Designing a minibinder against Gp37

Target, Gp37 protein from Enterobacterales: MAMSITIDILDGILNRLKEVHGRELAIEYFPEQPANYRLNHPVGAVLISYSRSSFATNEAIDSTWMNREMTIPLTLMFRQLHGKAGVIAYLDKLRLTLTGWIPPHCDVSLKPVSESFLAQNAGVWQYALDFTTKTNQIQADMGISPHLAYEDIP

Starting binder, 68 residues: DEKALVRARIALRRAIFIYQYTQGVLTDELKKAGGKKAKEIKEEMKRQLEKFKAKMKEIRQMFKEALQ

Co-folded model of the target and the binder:
């Protein structure tokens, strides 16, 4: 059965955030139609996106592994700046929830890269919280056979 | 460099999101407003357009620097 590793990783992050914060916040993917998006939650929302991967192939002879670094930006949309229900408090909580947690298919935990103020417009405070993670991926065509190399190892 | 390029691309997507979201909300408010309030909303929409244009200039500079 075919599966999408990228979708599984993103779903894993979504579900992790829902498990810890889903009763307190809306946890959603980044909207395809920003002009139609509205913050309906009384506290705030976390919008998960996938920005980019970079790939580096191991240069060892007959390597079948690629290192993939993924960038996962979160956009935070909150009604308050300060207080227990404010975005400043939740930046700390969300960073704690994801830092050190290993998504599906990943070999390293999520690591925060940056956080920053984006805007305060239309009564909503908007902040960025960006993460990276790394995964190893098997190259799609393994015709020369990592299985032969694997079988030769005692 | 590659990390600078990634930052620039993220900044671009966010700037577009912020602008489109804000204009959408202001458009909804404008439909309900009249008189002085409608004028205030239109002025705010113009200010947001100017902020967006300024942000786009900044982002173009980020791309230029990332590609050097």
């Amino acid at each position: 059965m075919a599966m999408s590793i990228t979708i599984d990783i993103l779903d894993g992050i979504l579900n992790r955030l829902k498990e810890v914060h889903g009763r307190e916040l809306a946890i959603e993917y980044f909207p395809e139609q920003p002009a139609n998006y509205r913050l309906n939650h009384p506290v705030g929302a976390v919008l998960i996106s996938y920005s980019r991967s970079s790939f580096a192939t191991n240069e060892a002879i007959d390597s079948t592994w690629m290192n993939r670094e993924m960038t996962i930006p979160l956009t935070l949309m909150f009604r308050q700046l300060h207080g227990k229900a404010g975005v400043i408090a939740y930046l700390d909580k969300l960073r704690l929830t994801l830092t050190g947690w290993i998504p599906p298919h990943c070999d390293v935990s999520l690591k925060p890269v940056s956080e920053s103020f984006l805007a305060q417009n239309a009564g909503v405070w908007q902040y960025a919280l960006d993460f990276t993670t790394k995964t190893n991926q098997i190259q799609a065509d393994m015709g020369i056979s990592p299985h032969l190399a694997y079988e030769d190892i005692p | 460099d590659e990390k600078a390029l990634v930052r620039a691309r993220i900044a671009l997507r966010r700037a577009i999101f912020i602008y489109q979201y804000t204009q959408g909300v202001l458009t909804d408010e404008l439909k309900k407003a009249g008189g002085k309030k409608a004028k205030e909303i239109k002025e705010e929409m113009k200010r947001q357009l100017e902020k967006f244009k300024a942000k786009m200039k900044e982002i173009r500079q980020m791309f230029k620097e990332a590609l050097q």

The site combines a target helix (P34, A35), nearby loop residues (F30, P31, Y37, R38) and strands bearing R52, T75, M77, L118, N121 and D130. The binder meets it almost entirely through helix 1, with Q48 reaching in from helix 2. All structures and outcomes here are computed predictions, not measurements. Every change is in the binder, and each mutant is made from and compared with the reference, the best design so far.

1. If you try R13K, what outcome for binding do you anticipate? Prediction: essentially no change. Binder R13 rests against target F30 and hydrogen-bonds to the backbone of target Y50. Lysine keeps the charge and the F30 contact but loses the hydrogen bond, which therefore seems to add little. The starting design remains the reference.

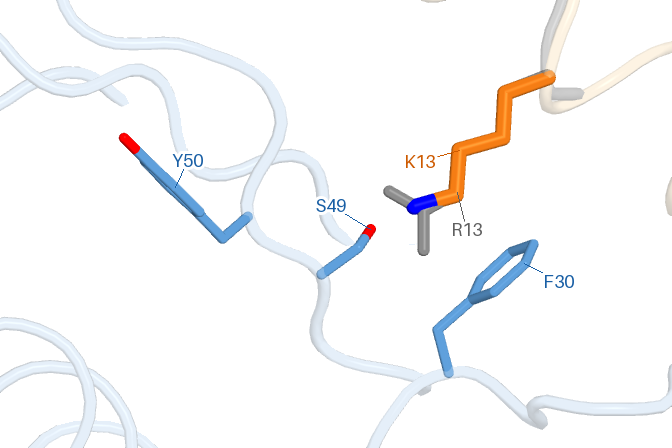
R13K near target F30, S49 and Y50, with the old side chain gray, the new one orange and target residues blue. Here and below, any dashes link polar atoms that lie close in one sampled model; the text goes by what most predictions agree on, which may be fewer bonds.

2. Does the mutant with I10L, I18H and D28N improve on the reference? Prediction: no, it is a large step backward. In the reference, I10 touches target S51 and P73, I18 lies against target L118 and A119, and D28 forms a salt bridge with target R38. The changes reshape one nonpolar side chain, make another polar and remove a charge. No reliable placement emerges for this mutant, so the cause stays open, and all three are dropped.

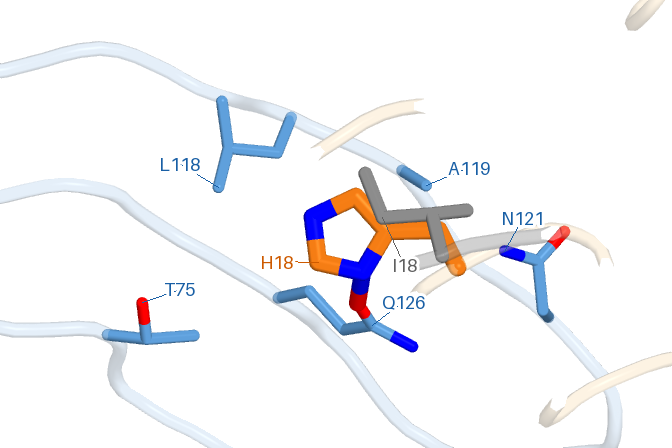
I18H beside target L118, A119 and Q126.

3. Do V6N, R14W and Y21Q together favour or disfavour binding? Prediction: they strongly disfavour it. Binder V6 touches target R52 and T71, and Y21 lies against target Y37 and M77. Binder R14 contacts target L118 and A128, hydrogen-bonds to the L74 backbone and pairs with D130. Tryptophan may be too bulky at 14, or glutamine a poor substitute for a ring at 21, but the modelled complex is too uncertain to tell. The reference stands.

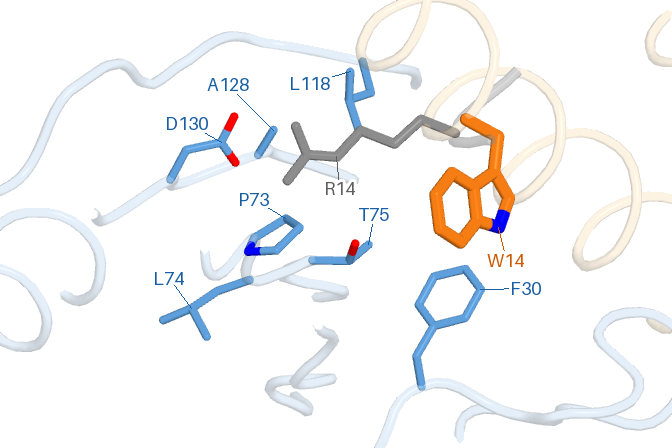
R14W among target L74, L118, A128 and D130.

4. Do R14H, F17L and I18Y make the binder stick better? Prediction: no, binding becomes far worse. Binder F17 sits in a largely nonpolar pocket of target F30, P31, P34, L47 and M77, which leucine might fill less well. The neighbours also change, to a shorter side chain at 14 and a bulkier one at 18. With no trustworthy bound structure, none can be singled out, and none is kept.

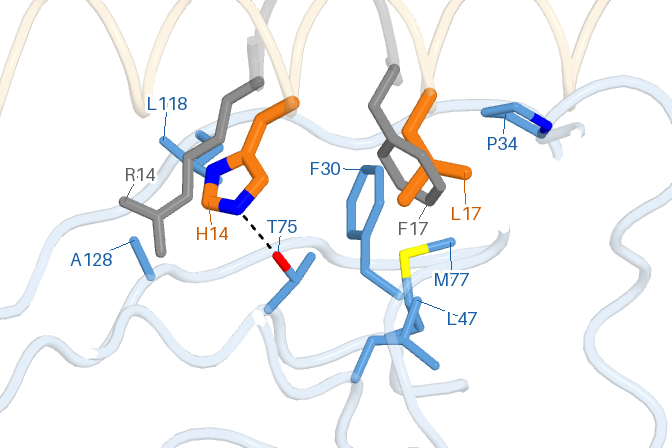
F17L and R14H with target F30, P34, M77 and L118.

5. What do you expect of Y21W? Prediction: an improvement. Tryptophan retains the tyrosine's contacts with target Y37 and M77, extends to target N121, A122 and V124 as well as Q126, and hydrogen-bonds to the Y37 backbone. Its larger ring system and NH donor apparently suit this space between the loop and the strands, even though binder Q20 eases away from target P34. This mutant becomes the reference.

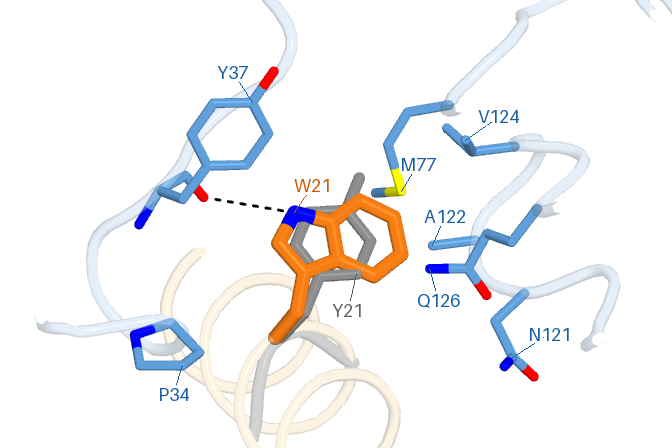
Y21W among target Y37, M77, N121, A122 and V124.

6. Is the mutant with R14N and F17Y better than the new reference? Prediction: no, it is a step backward. Of the arginine's contacts, N14 keeps only target L118. Y17 retains target F30, P34 and M77 and gains T75, but loses P31 and L47. Binder I10 also leaves target S51 and P73, while binder R13 trades its bond to target Y50 for one to S49, and binder T22 gains one to target N121. The added hydroxyl may sit poorly in the nonpolar pocket, though this pair cannot isolate it. Both changes are set aside.

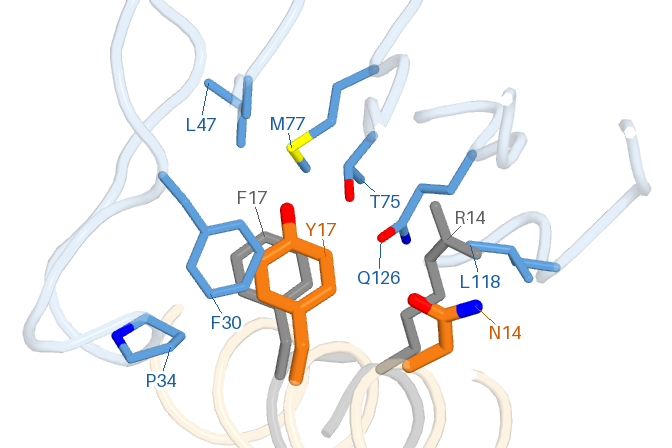
F17Y and R14N near target F30, L47, T75 and L118.

7. Comment on whether Q20E favours or disfavours binding. Prediction: it does neither. Binder Q20 only grazes target P34 and A35, and glutamate settles against P34. Neither target residue offers a charged partner, which may be why the new charge matters little. The reference keeps Q20.

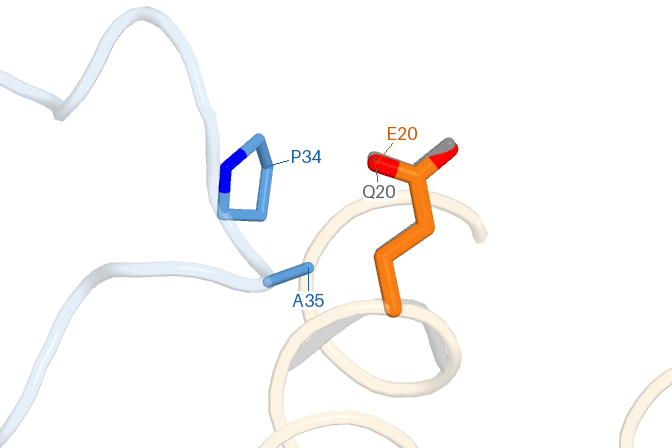
Q20E next to target P34 and A35.

8. Does E2Q help the binder hold the target? Prediction: no, binding stays roughly where it is. Binder E2, at the start of helix 1, forms a salt bridge with target R52, whereas neutral glutamine only brushes it. Ion pairs at an interface's edge compete with water, so this one may be worth little. E2 stays.

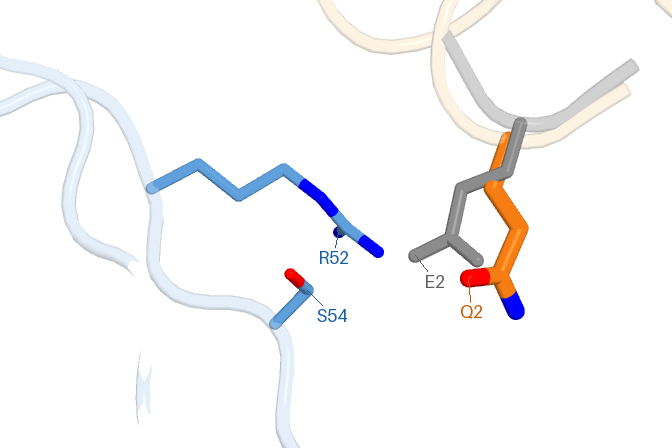
E2Q near target R52 and S54.

9. What outcome do you anticipate from R9P with F17R? Prediction: a steep decline. Replacing binder R9 removes a positive charge close to target R52, but proline tends to break a helix. Arginine at 17 would bring a charge to the nonpolar pocket around target F30, L47 and M77. Either could be responsible, as the mutant cannot be placed on the target with any certainty. Both are discarded.

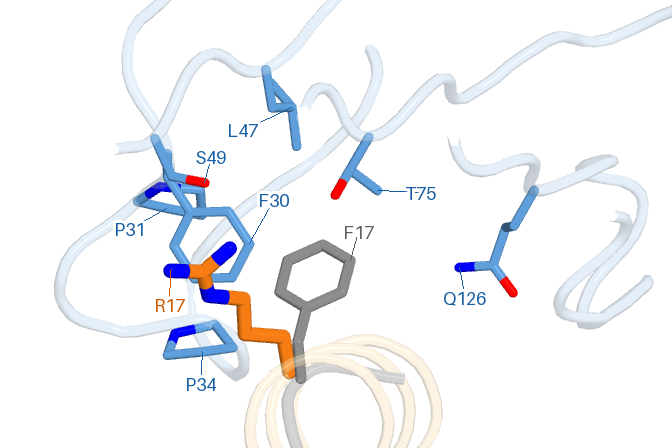
F17R laid onto the earlier design's pose, near target F30, P31, P34 and L47.

10. Is I18V an improvement over the reference? Prediction: no, it is on par. The shorter valine keeps target A119 but no longer reaches L118. Meanwhile, binder F17 gains target T75 and binder T22 hydrogen-bonds to target N121, perhaps offsetting the loss. A slightly smaller branched side chain seems tolerable, but the reference retains I18.

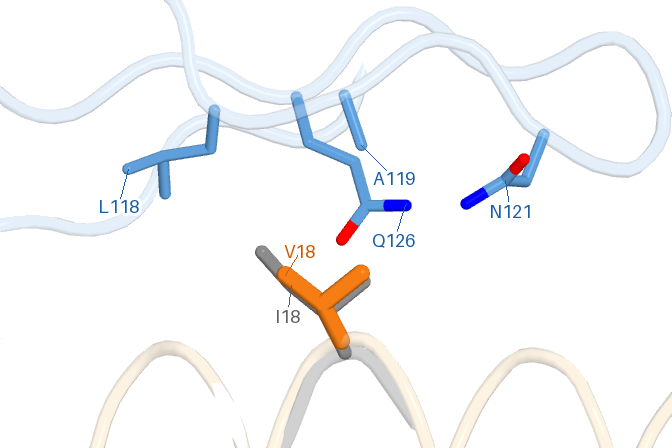
I18V beside target L118 and A119.

11. Do I10M and G24D favour or disfavour binding? Prediction: they disfavour it heavily. Methionine puts a longer, flexible chain where I10 meets target S51 and P73. Aspartate adds bulk and charge where G24 approaches closely enough for a backbone hydrogen bond to target R38. Crowding is plausible at either position, but there is no dependable model of the complex to check. Neither change is kept.

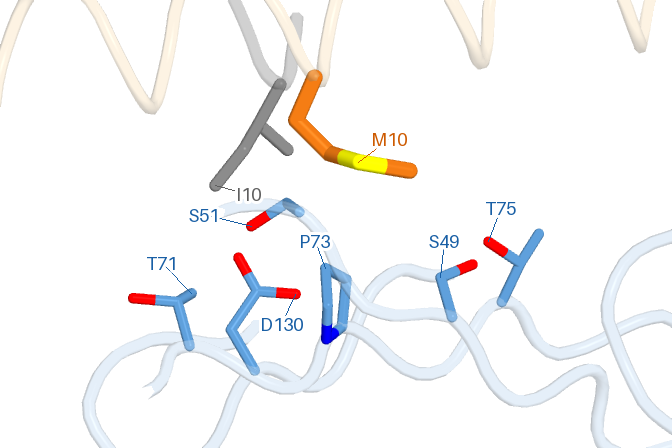
I10M near target S51, T71 and P73.

12. Does V25W make the binder stick better? Prediction: no, it makes binding worse. Binder V25 lies against target R38, while tryptophan gives up that contact and touches target A122 instead. A new hydrogen bond from binder T22 to target N121 does not make up the difference. A compact side chain appears to fit better beside R38, and V25 stays.

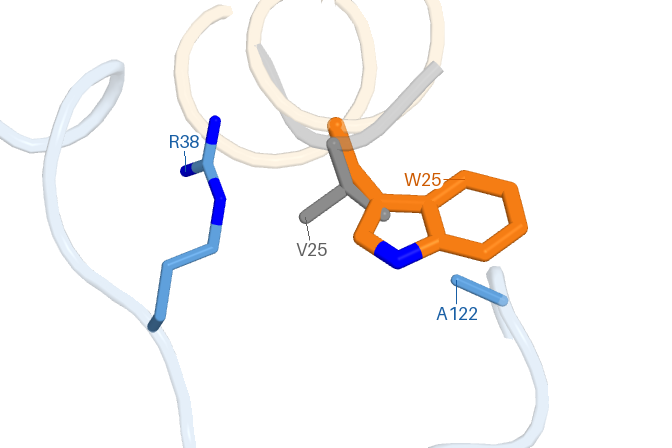
V25W with target R38 and A122.

13. What do you expect from I18M, Q20M and Q48E together? Prediction: a decline. M18 keeps target L118 but trades A119 for Q126, which binder W21 stops touching. M20 sits more snugly against target P34 and A35. On helix 2, E48 loses the glutamine's hydrogen bond to target N121, perhaps because a carboxylate cannot donate one. The losses may outweigh the added packing, though no single change is isolated. The reference is unchanged.

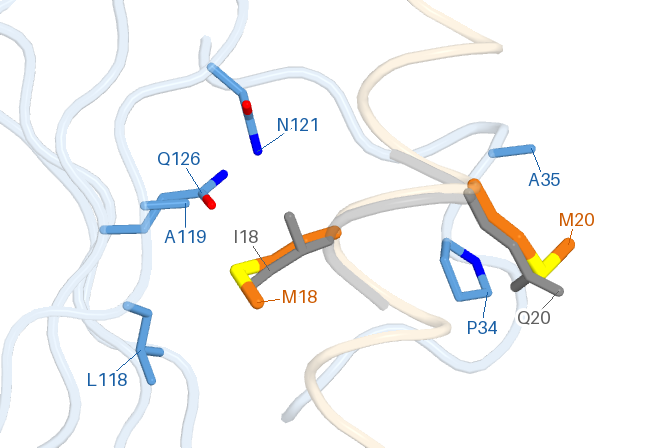
I18M and Q20M near target P34, A35, L118 and Q126.

14. Does the mutant with V6D and G24A improve on the reference? Prediction: yes, it is an improvement. Like valine, D6 touches target R52, and it adds a hydrogen bond to target T71. A24 exchanges glycine's backbone bond to target R38 for contact with target A35, and alanine generally steadies a helix. Binder F17 gains target Y37, while binder W21 loses target Q126. Either change could account for the gain, and both enter the reference.

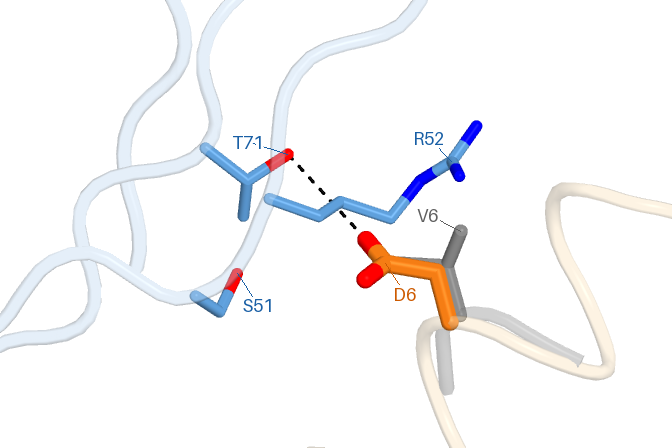
V6D beside target S51, R52 and T71.

15. Comment on whether R13M, R14N and Q20E together favour or disfavour binding. Prediction: they favour it. M13 gives up the hydrogen bond to target Y50 but spreads across target F30, S49 and P73. N14 keeps the contact with target L118 and a hydrogen bond to target T75, which R14 also makes by this stage, while losing L74, A128 and the D130 salt bridge. E20 stays on target P34, and binder F17 gains target T75. Methionine's broader packing may help, but the credit cannot be divided. Since R14N appears here too, suspicion in mutant 6 leans toward F17Y. All three changes join the reference.

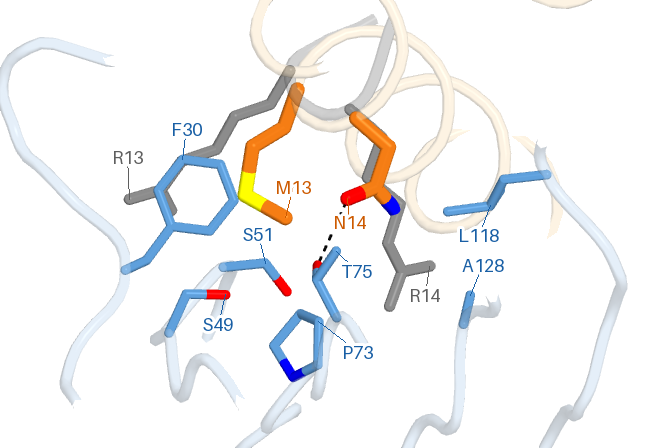
R14N and R13M among target F30, S49, P73, T75 and L118.

16. Does N14T strengthen the hold on the target? Prediction: no, it makes binding worse. Threonine still touches target L118 but loses the hydrogen bond to target T75. Its shorter, branched side chain probably cannot reach as asparagine and arginine do. N14 stays.

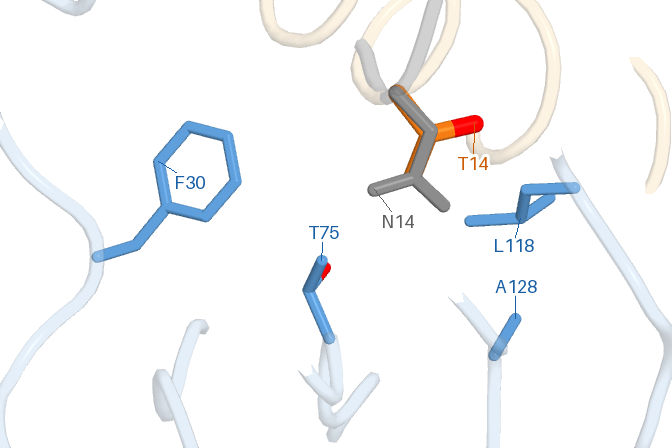
N14T near target T75 and L118.

The best design is mutant 15, predicted to bind far better than the start, with a confidently modelled interface. It carries V6D, R13M, R14N, Q20E, Y21W and G24A.

Final binder: DEKALDRARIALMNAIFIYEWTQAVLTDELKKAGGKKAKEIKEEMKRQLEKFKAKMKEIRQMFKEALQ

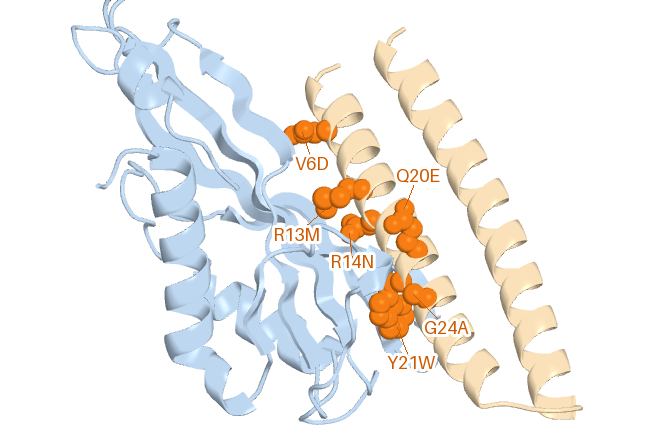
The final complex, with the target pale blue, the binder pale orange and side chains that differ from the start as orange spheres.

The predictions favor a helix anchored by two aromatic residues: binder F17 in the pocket of target F30, P31, P34, L47 and M77, and binder W21 between target Y37 and the N121–V124 stretch. W21 is the only gain traced to a single change. Every replacement of F17 fares worse, though always alongside other changes.

Around this core, they favor a hydrogen-bonding side chain at binder position 14 that reaches target T75, isoleucine or valine at 18 near target A119, and compact valine at 25 against target R38. Binder D6 by target T71, M13 over target F30 and P73, and A24 against target A35 are supported only in combination. Binder I10, D28 and Q48 are retained but never tested alone, and the charges at 2 and 20 seem to matter little. The predictions argue against threonine at 14 and tryptophan at 25 and, less certainly, against proline within helix 1, a polar or charged group at 17, and aspartate at 24.